Designing a minibinder against YoeB

A surface that mixes oily side chains with charged ones poses a chemical problem: a binder must cover the first without stripping water from the second and leaving them unpaired. Here that surface spans helices and strands of the putative mRNA interferase YoeB, from the FCB group. All structures and binding effects below, however plausible, are computed rather than measured.

Target sequence: MEIFITDDAKEQFRYWKKSGNKKSIQKIDNLLESISNSPYKGIGHPKPLCDDYAGCWSRKIDGKNRIVYRVDETKGVIYIYSVLGHYQRRVE

Starting binder, 94 residues: QRSKEEKLKAIDSMKPEDIELALQFLTPDPNGRIFIPVRGSDPEGEGYFLQLAIAKNPEKIKKLREELEEEAEKGNYERAKELLKEILKEVLSQ

Predicted complex (target, then binder):
């Protein structure tokens, strides 16, 4: 399946490049390959999201950061919405 | 799916910031795997598609990427776009 990087997510990739964190950058590349080959299973503990992110999935980059994405099987496209930060459910 | 010709043409519309971001993806990993960003429109918005490929000649891709980065640092973005097209052609012809 093809991966589509939104312009909003583009700045987050720029952040990672400027960070110089080569381990995390490599992890993101591996996750993107895994997502493109098998969007619902693979490395990074794929999880379906709920609430404001219903219909999206996540993969773990590290303890603080996740990839948030959505799969359109009809188009054969995977939309990457975020590669920086953590989805936070407003549950308190 | 977009054709080879459409992907090559889409490079012409890339902005300088898009070219610099694309450099993040243009380095083959140890297995020769590479993502090649190609700008595109979608009903979800503007952005770019990542073309996954296996670089048959990763040393050629590495040299082209190094030249692309150098030209972009000089502000020679038309030359950088030509180099990005060469990388895409190399990968799609394999």
């Amino acid at each position: 399946m093809e991966i589509f990087i939104t312009d909003d997510a583009k700045e987050q990739f720029r952040y990672w490049k400027k960070s110089g964190n080569k381990k995390s950058i490599q992890k993101i590349d591996n996750l993107l390959e895994s997502i493109s080959n098998s969007p619902y299973k693979g490395i990074g503990h794929p999880k379906p999201l709920c609430d404001d992110y219903a219909g999206c999935w996540s993969r773990k980059i590290d303890g603080k950061n996740r990839i948030v994405y959505r799969v359109d099987e009809t188009k054969g496209v995977i939309y990457i919405y975020s590669v920086l930060g953590h989805y936070q459910r407003r549950v308190e | 799916q977009r054709s080879k010709e459409e992907k090559l043409k889409a490079i012409d519309s890339m902005k300088p910031e898009d070219i610099e971001l694309a450099l993040q993806f243009l380095t083959p990993d140890p297995n020769g795997r590479i993502f090649i960003p190609v700008r595109g429109s979608d009903p979800e918005g503007e952005g770019y598609f990542l073309q996954l490929a296996i670089a048959k000649n990763p040393e050629k891709i590495k040299k082209l990427r190094e030249e692309l980065e150098e030209e972009a640092e000089k502000g020679n973005y038309e030359r950088a776009k030509e180099l990005l097209k060469e990388i895409l052609k190399e990968v799609l012809s394999q």

Every substitution is made in the binder and compared with the current lead, initially the starting design.

1. Q: Phe49, in the binder's second strand, rests against target Glu2, Phe4 and Val77. What does Phe49→Ala do?

A: Predicted affinity is essentially unchanged, so the current lead stays. Alanine only grazes the target, but binder Val38 and Glu46 pick up contacts with target Glu2 and Phe4, perhaps compensating for the ring.

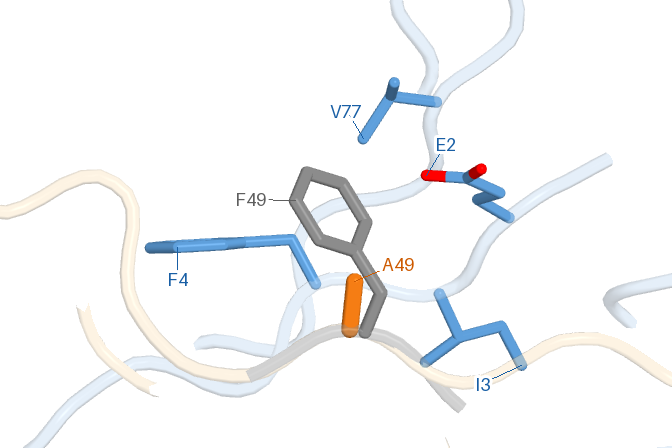
Phe49→Ala beside target Glu2, Ile3, Phe4 and Val77, with the old side chain gray, the new one orange and target residues blue. The close-ups each come from a single predicted structure, whose polar contacts are dashed; the text follows the consensus of the predictions, so the two can differ.

2. Q: Arg33, in the binder's first strand, lies against target Glu33 and forms a salt bridge with it. What follows from Arg33→Glu?

A: The reversal is predicted to leave binding about the same and is not kept. Two negative charges now sit close together, which suggests that charge pairing here matters little.

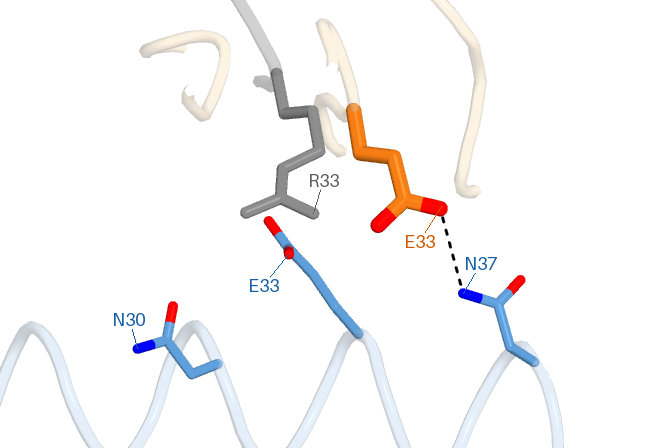
Arg33→Glu with target Asn30, Glu33 and Asn37.

3. Q: Phe35, in the first strand, contacts target Leu32 and Glu33, while Glu46, in the second, shares a backbone hydrogen bond with target Asp7. How do Phe35→Tyr and Glu46→Arg fare together?

A: Predicted affinity holds steady, and neither is carried forward. Tyrosine packs against target Asp29 and Leu32 and hydrogen-bonds to the Asp29 backbone, while arginine preserves the backbone link to Asp7. Offsetting effects cannot be excluded.

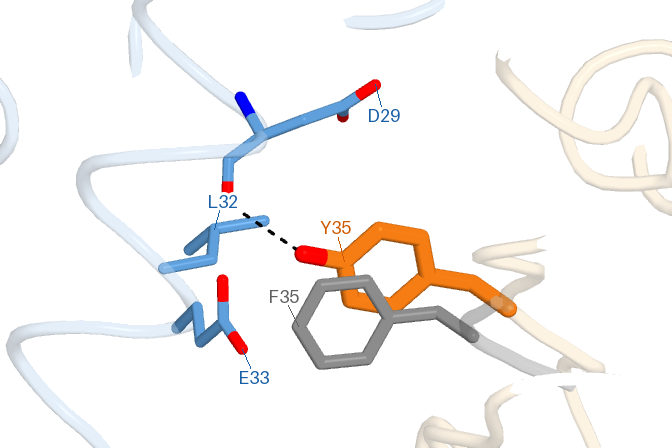
Phe35→Tyr with target Asp29, Leu32 and Glu33.

4. Q: Leu21, in the binder's second helix, leans on target Lys10. What happens with Leu21→Ala?

A: Little change in binding is predicted, and leucine stays. Alanine scarcely reaches the lysine, so the original contact probably contributes little.

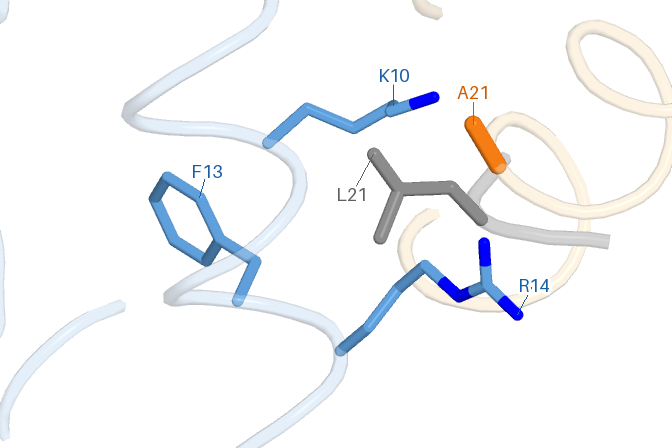
Leu21→Ala with target Lys10, Phe13 and Arg14.

5. Q: Arg33→His alters the side chain paired with target Glu33. What is the effect?

A: Predicted affinity stays level, as does the current lead. Histidine offers the glutamate a hydrogen bond, apparently an adequate replacement for the salt bridge.

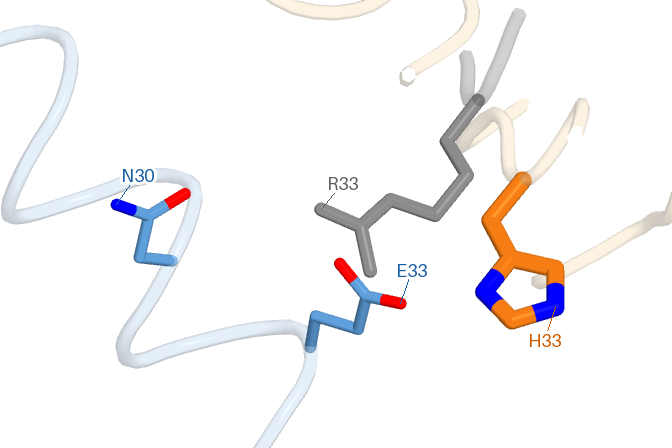
Arg33→His with target Asn30 and Glu33.

6. Q: Arg33→Ser puts a much shorter side chain in place of that same salt bridge to target Glu33. How does it compare?

A: It is predicted to make no real difference and is set aside. Serine also hydrogen-bonds to the glutamate. Since the acidic replacement is tolerated too, this position seems indifferent to which polar residue it holds.

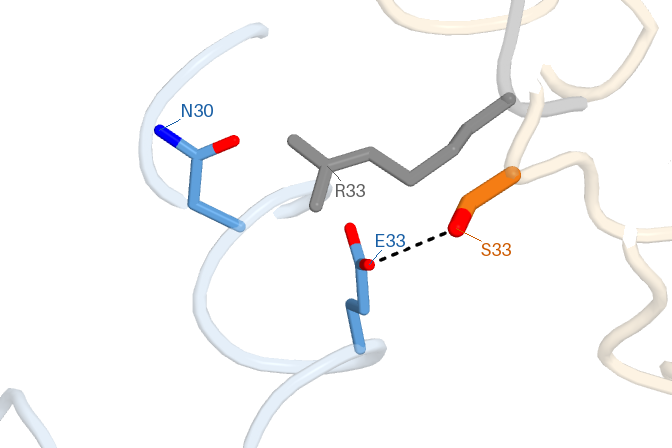
Arg33→Ser with target Asn30 and Glu33.

7. Q: Leu50, in the second strand, shares a backbone hydrogen bond with target Ile3 and packs against Ile3 and Ile5. What does Leu50→Met bring?

A: It is predicted to improve binding, and this variant becomes the current lead. Methionine keeps the same partners, while binder Phe25 gains contact with target Leu32, and binder Phe35 with target Ile3 and Ser36. The flexible chain may let this hydrophobic cluster settle more closely, even though binder Arg39 loses its salt bridge to target Asp7.

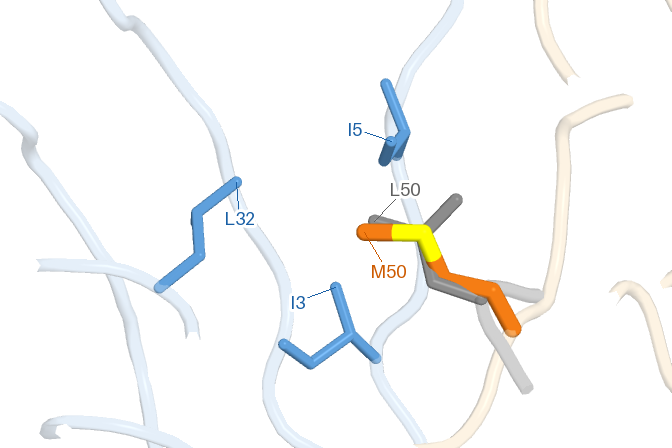
Leu50→Met with target Ile3, Ile5 and Leu32.

8. Q: Leu52, further along that strand, touches target Glu33. What comes of Leu52→Arg?

A: Predicted affinity decreases, so leucine is retained. Arginine adds a salt bridge to target Glu33 and a hydrogen bond to target Asn37, so the new contacts do not explain the result. They may fail to repay the cost of removing water from the charged groups.

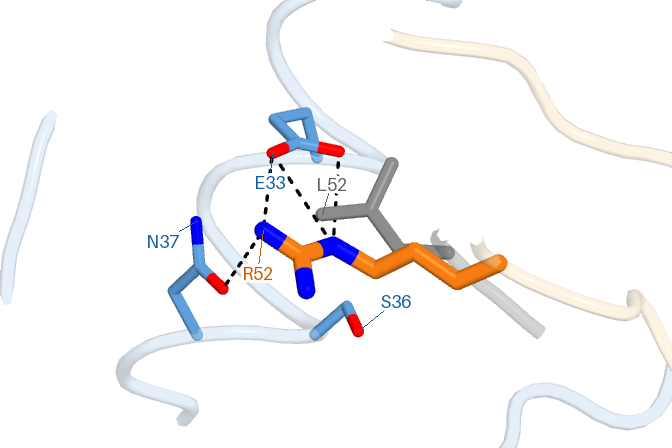
Leu52→Arg with target Glu33, Ser36 and Asn37.

9. Q: Tyr48, also in the second strand, packs against target Ile5 and pairs with its backbone. How does Tyr48→Lys fare?

A: The substitution is predicted to weaken binding greatly and is dropped. The binder can no longer be placed reliably, so the new contacts are unknown. A charged, flexible lysine plausibly covers the isoleucine less well than an aromatic ring.

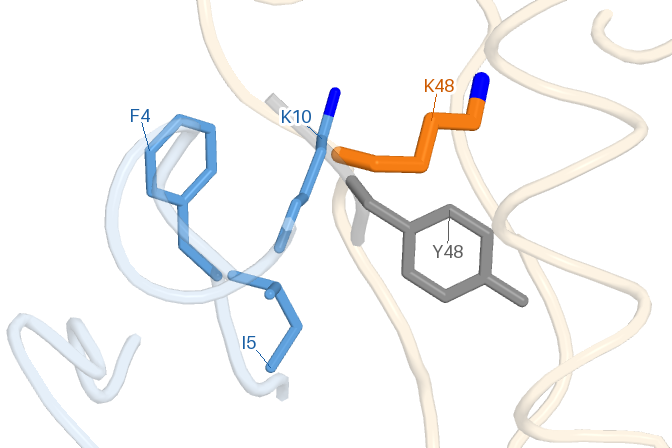
Tyr48→Lys with target Phe4, Ile5 and Lys10.

10. Q: Phe35 now touches target Ile3, Leu32, Glu33 and Ser36. What is the result of Phe35→Gln?

A: Predicted affinity increases sharply, making this the current lead. Glutamine hydrogen-bonds to target Asp29, and the binder shifts on the target. Binder Arg39 regains target Asp7, and binder Arg33 hydrogen-bonds to target Asn30, while binder Glu17 and Asp18 lose their salt bridges to target Lys10. A slimmer polar side chain may permit better seating than a ring, so the gain need not come from one bond.

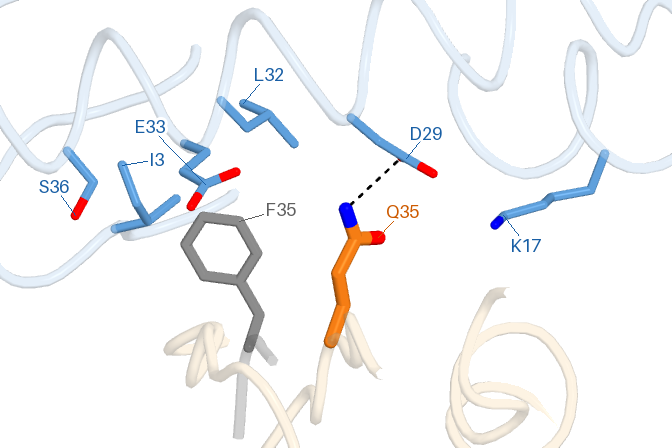
Phe35→Gln with target Ile3, Lys17, Asp29, Leu32, Glu33 and Ser36.

11. Q: Asp42, in the first strand, lies against target Phe4 and Tyr79 and hydrogen-bonds to the tyrosine. What does Asp42→Pro do?

A: It is predicted to impair binding severely and is discarded. Proline retains only the Phe4 contact. Nearby, binder Glu44 trades target Arg70 and Tyr81 for Lys75 and Tyr79, and approaches the like-charged target Asp72. Losing the carboxylate and constraining the backbone probably disturb this whole polar network.

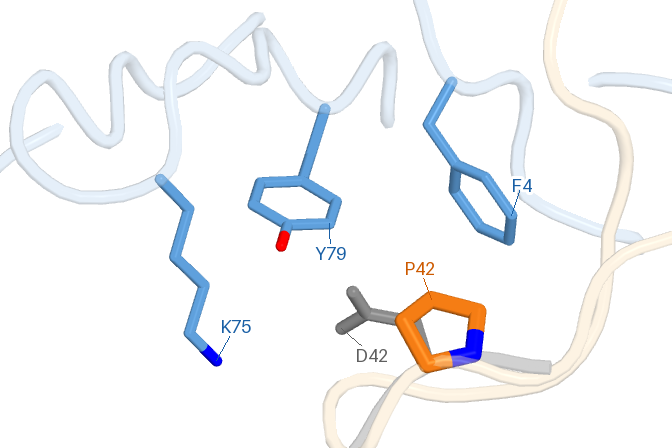
Asp42→Pro with target Phe4, Lys75 and Tyr79.

12. Q: Arg39, in the same strand, forms a salt bridge with target Asp7. What follows from Arg39→Val?

A: A large drop in affinity is predicted, so arginine stays. Short, uncharged valine makes no lasting contact with the target. The salt bridge may matter in the shifted pose, although its loss in trials 1 and 7 brings no net penalty.

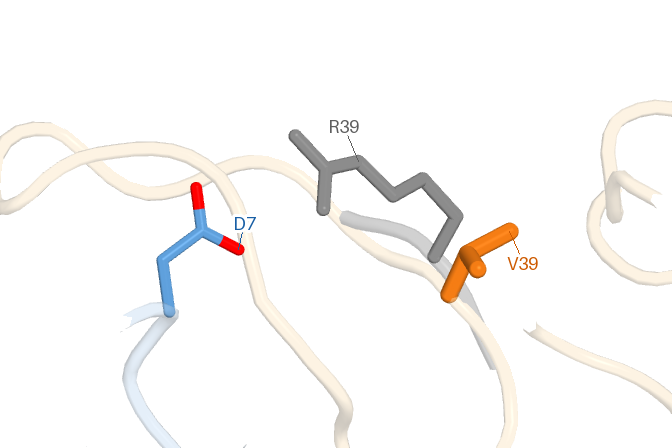
Arg39→Val with target Asp7.

13. Q: In the current lead, Glu46 only brushes target Phe4, Thr6 and Asp7. What happens with Glu46→Val?

A: Valine is predicted to diminish binding greatly and is not adopted. No dependable pose emerges, and such faint contacts do not explain why. Arginine is tolerated here in trial 3, albeit in a different background, so a long polar side chain may matter more than negative charge.

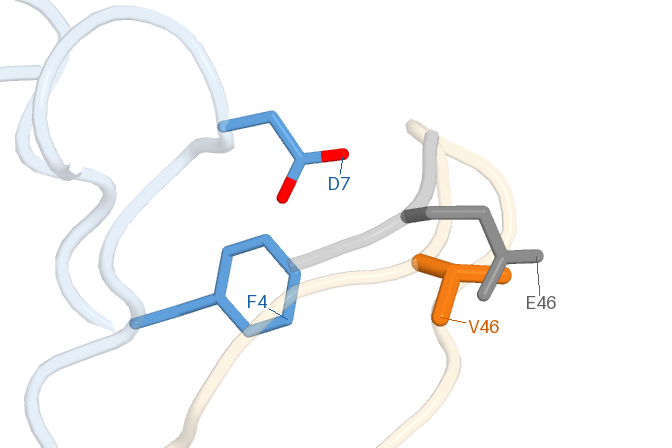
Glu46→Val with target Phe4 and Asp7.

14. Q: Leu21 now contacts target Lys10 and Arg14, while Pro37, in the first strand, has no stable target partner. How do Leu21→Phe and Pro37→Val fare together?

A: The pair is predicted to boost binding, and both enter the current lead. Phenylalanine keeps leucine's partners and also reaches target Phe13, while binder Tyr48 gains a hydrogen bond to target Lys10. Valine remains out of steady contact. Aromatic packing, a more regular strand or both could be responsible; the trial cannot separate them.

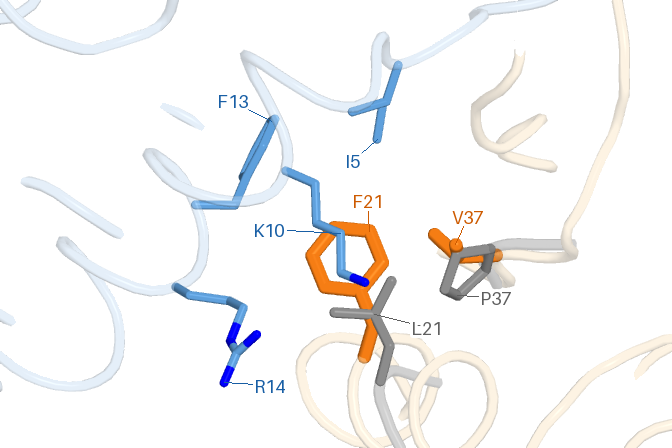
Leu21→Phe, made together with Pro37→Val, with target Ile5, Lys10, Phe13 and Arg14.

15. Q: Phe21 packs against target Lys10, Phe13 and Arg14. What does Phe21→Tyr change?

A: Predicted affinity barely moves, and phenylalanine stays. Tyrosine hydrogen-bonds to the backbone of target Lys10 and still packs against Lys10 and Arg14, but loses Phe13. These changes may roughly cancel.

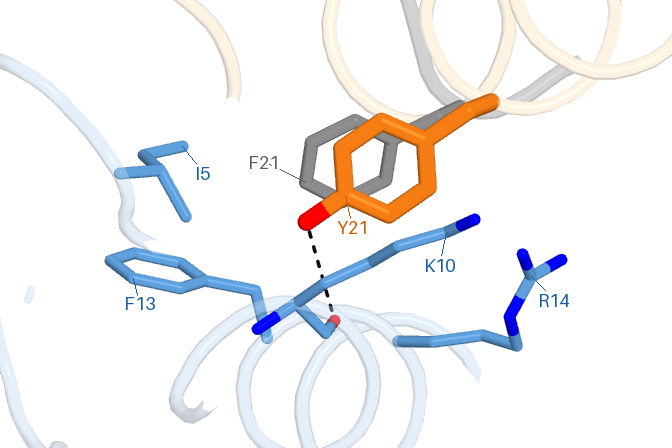
Phe21→Tyr with target Ile5, Lys10, Phe13 and Arg14.

16. Q: Glu17, in the second helix, hardly reaches target Lys10. Met50 pairs with the backbone of target Ile3 and now packs against Ile3, Ile5 and Leu32. What comes of Glu17→Lys with Met50→Val?

A: Together they are predicted to weaken binding, and neither is kept. Valine preserves the backbone bond and both isoleucine contacts but falls short of target Leu32, while the new lysine only grazes target Lys10. Lost packing is a plausible cause, though the charge reversal may contribute.

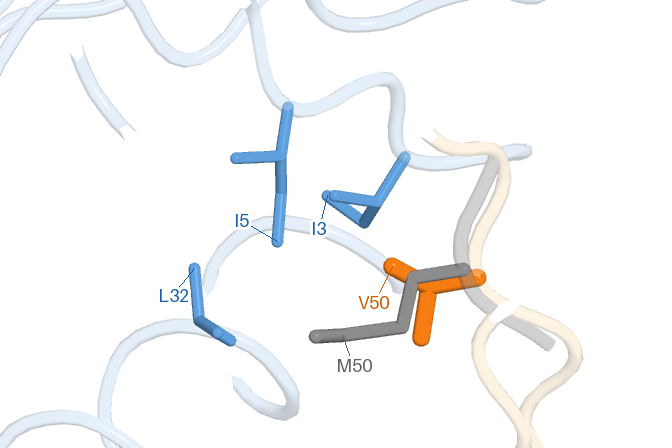
Met50→Val with target Ile3, Ile5 and Leu32.

The best design overall is that of trial 14, carrying Leu21→Phe, Phe35→Gln, Pro37→Val and Leu50→Met. It is predicted to bind far more strongly than the starting design, with a confidently modelled interface.

Final binder: QRSKEEKLKAIDSMKPEDIEFALQFLTPDPNGRIQIVVRGSDPEGEGYFMQLAIAKNPEKIKKLREELEEEAEKGNYERAKELLKEILKEVLSQ

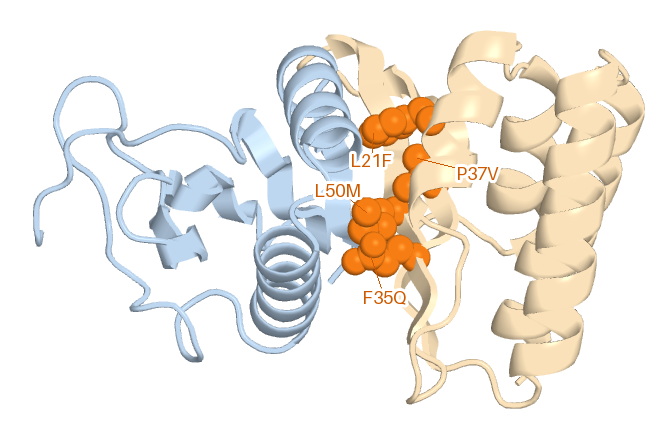
The final complex, with the target pale blue, the binder pale orange and side chains that differ from the start as orange spheres.

For this target, the predictions favor a binder strand that pairs with the backbone of target Ile3 and Ile5, carrying an aromatic residue at binder position 48 and a long, flexible hydrophobic one at 50. Around it, they favor glutamine at 35 facing target Asp29, arginine at 39 facing target Asp7, and aspartate at 42, with binder Glu44 nearby, engaging target Tyr79, Arg70 and Tyr81. An aromatic ring at 21, against target Lys10 and Arg14, is favored in combination with valine at 37.

Binder position 33 accepts varied polar residues, and 49 tolerates alanine, at least in the starting design. The predictions argue against lysine at 48, proline at 42, valine at 39 or 46, arginine at 52, and lysine at 17 combined with valine at 50.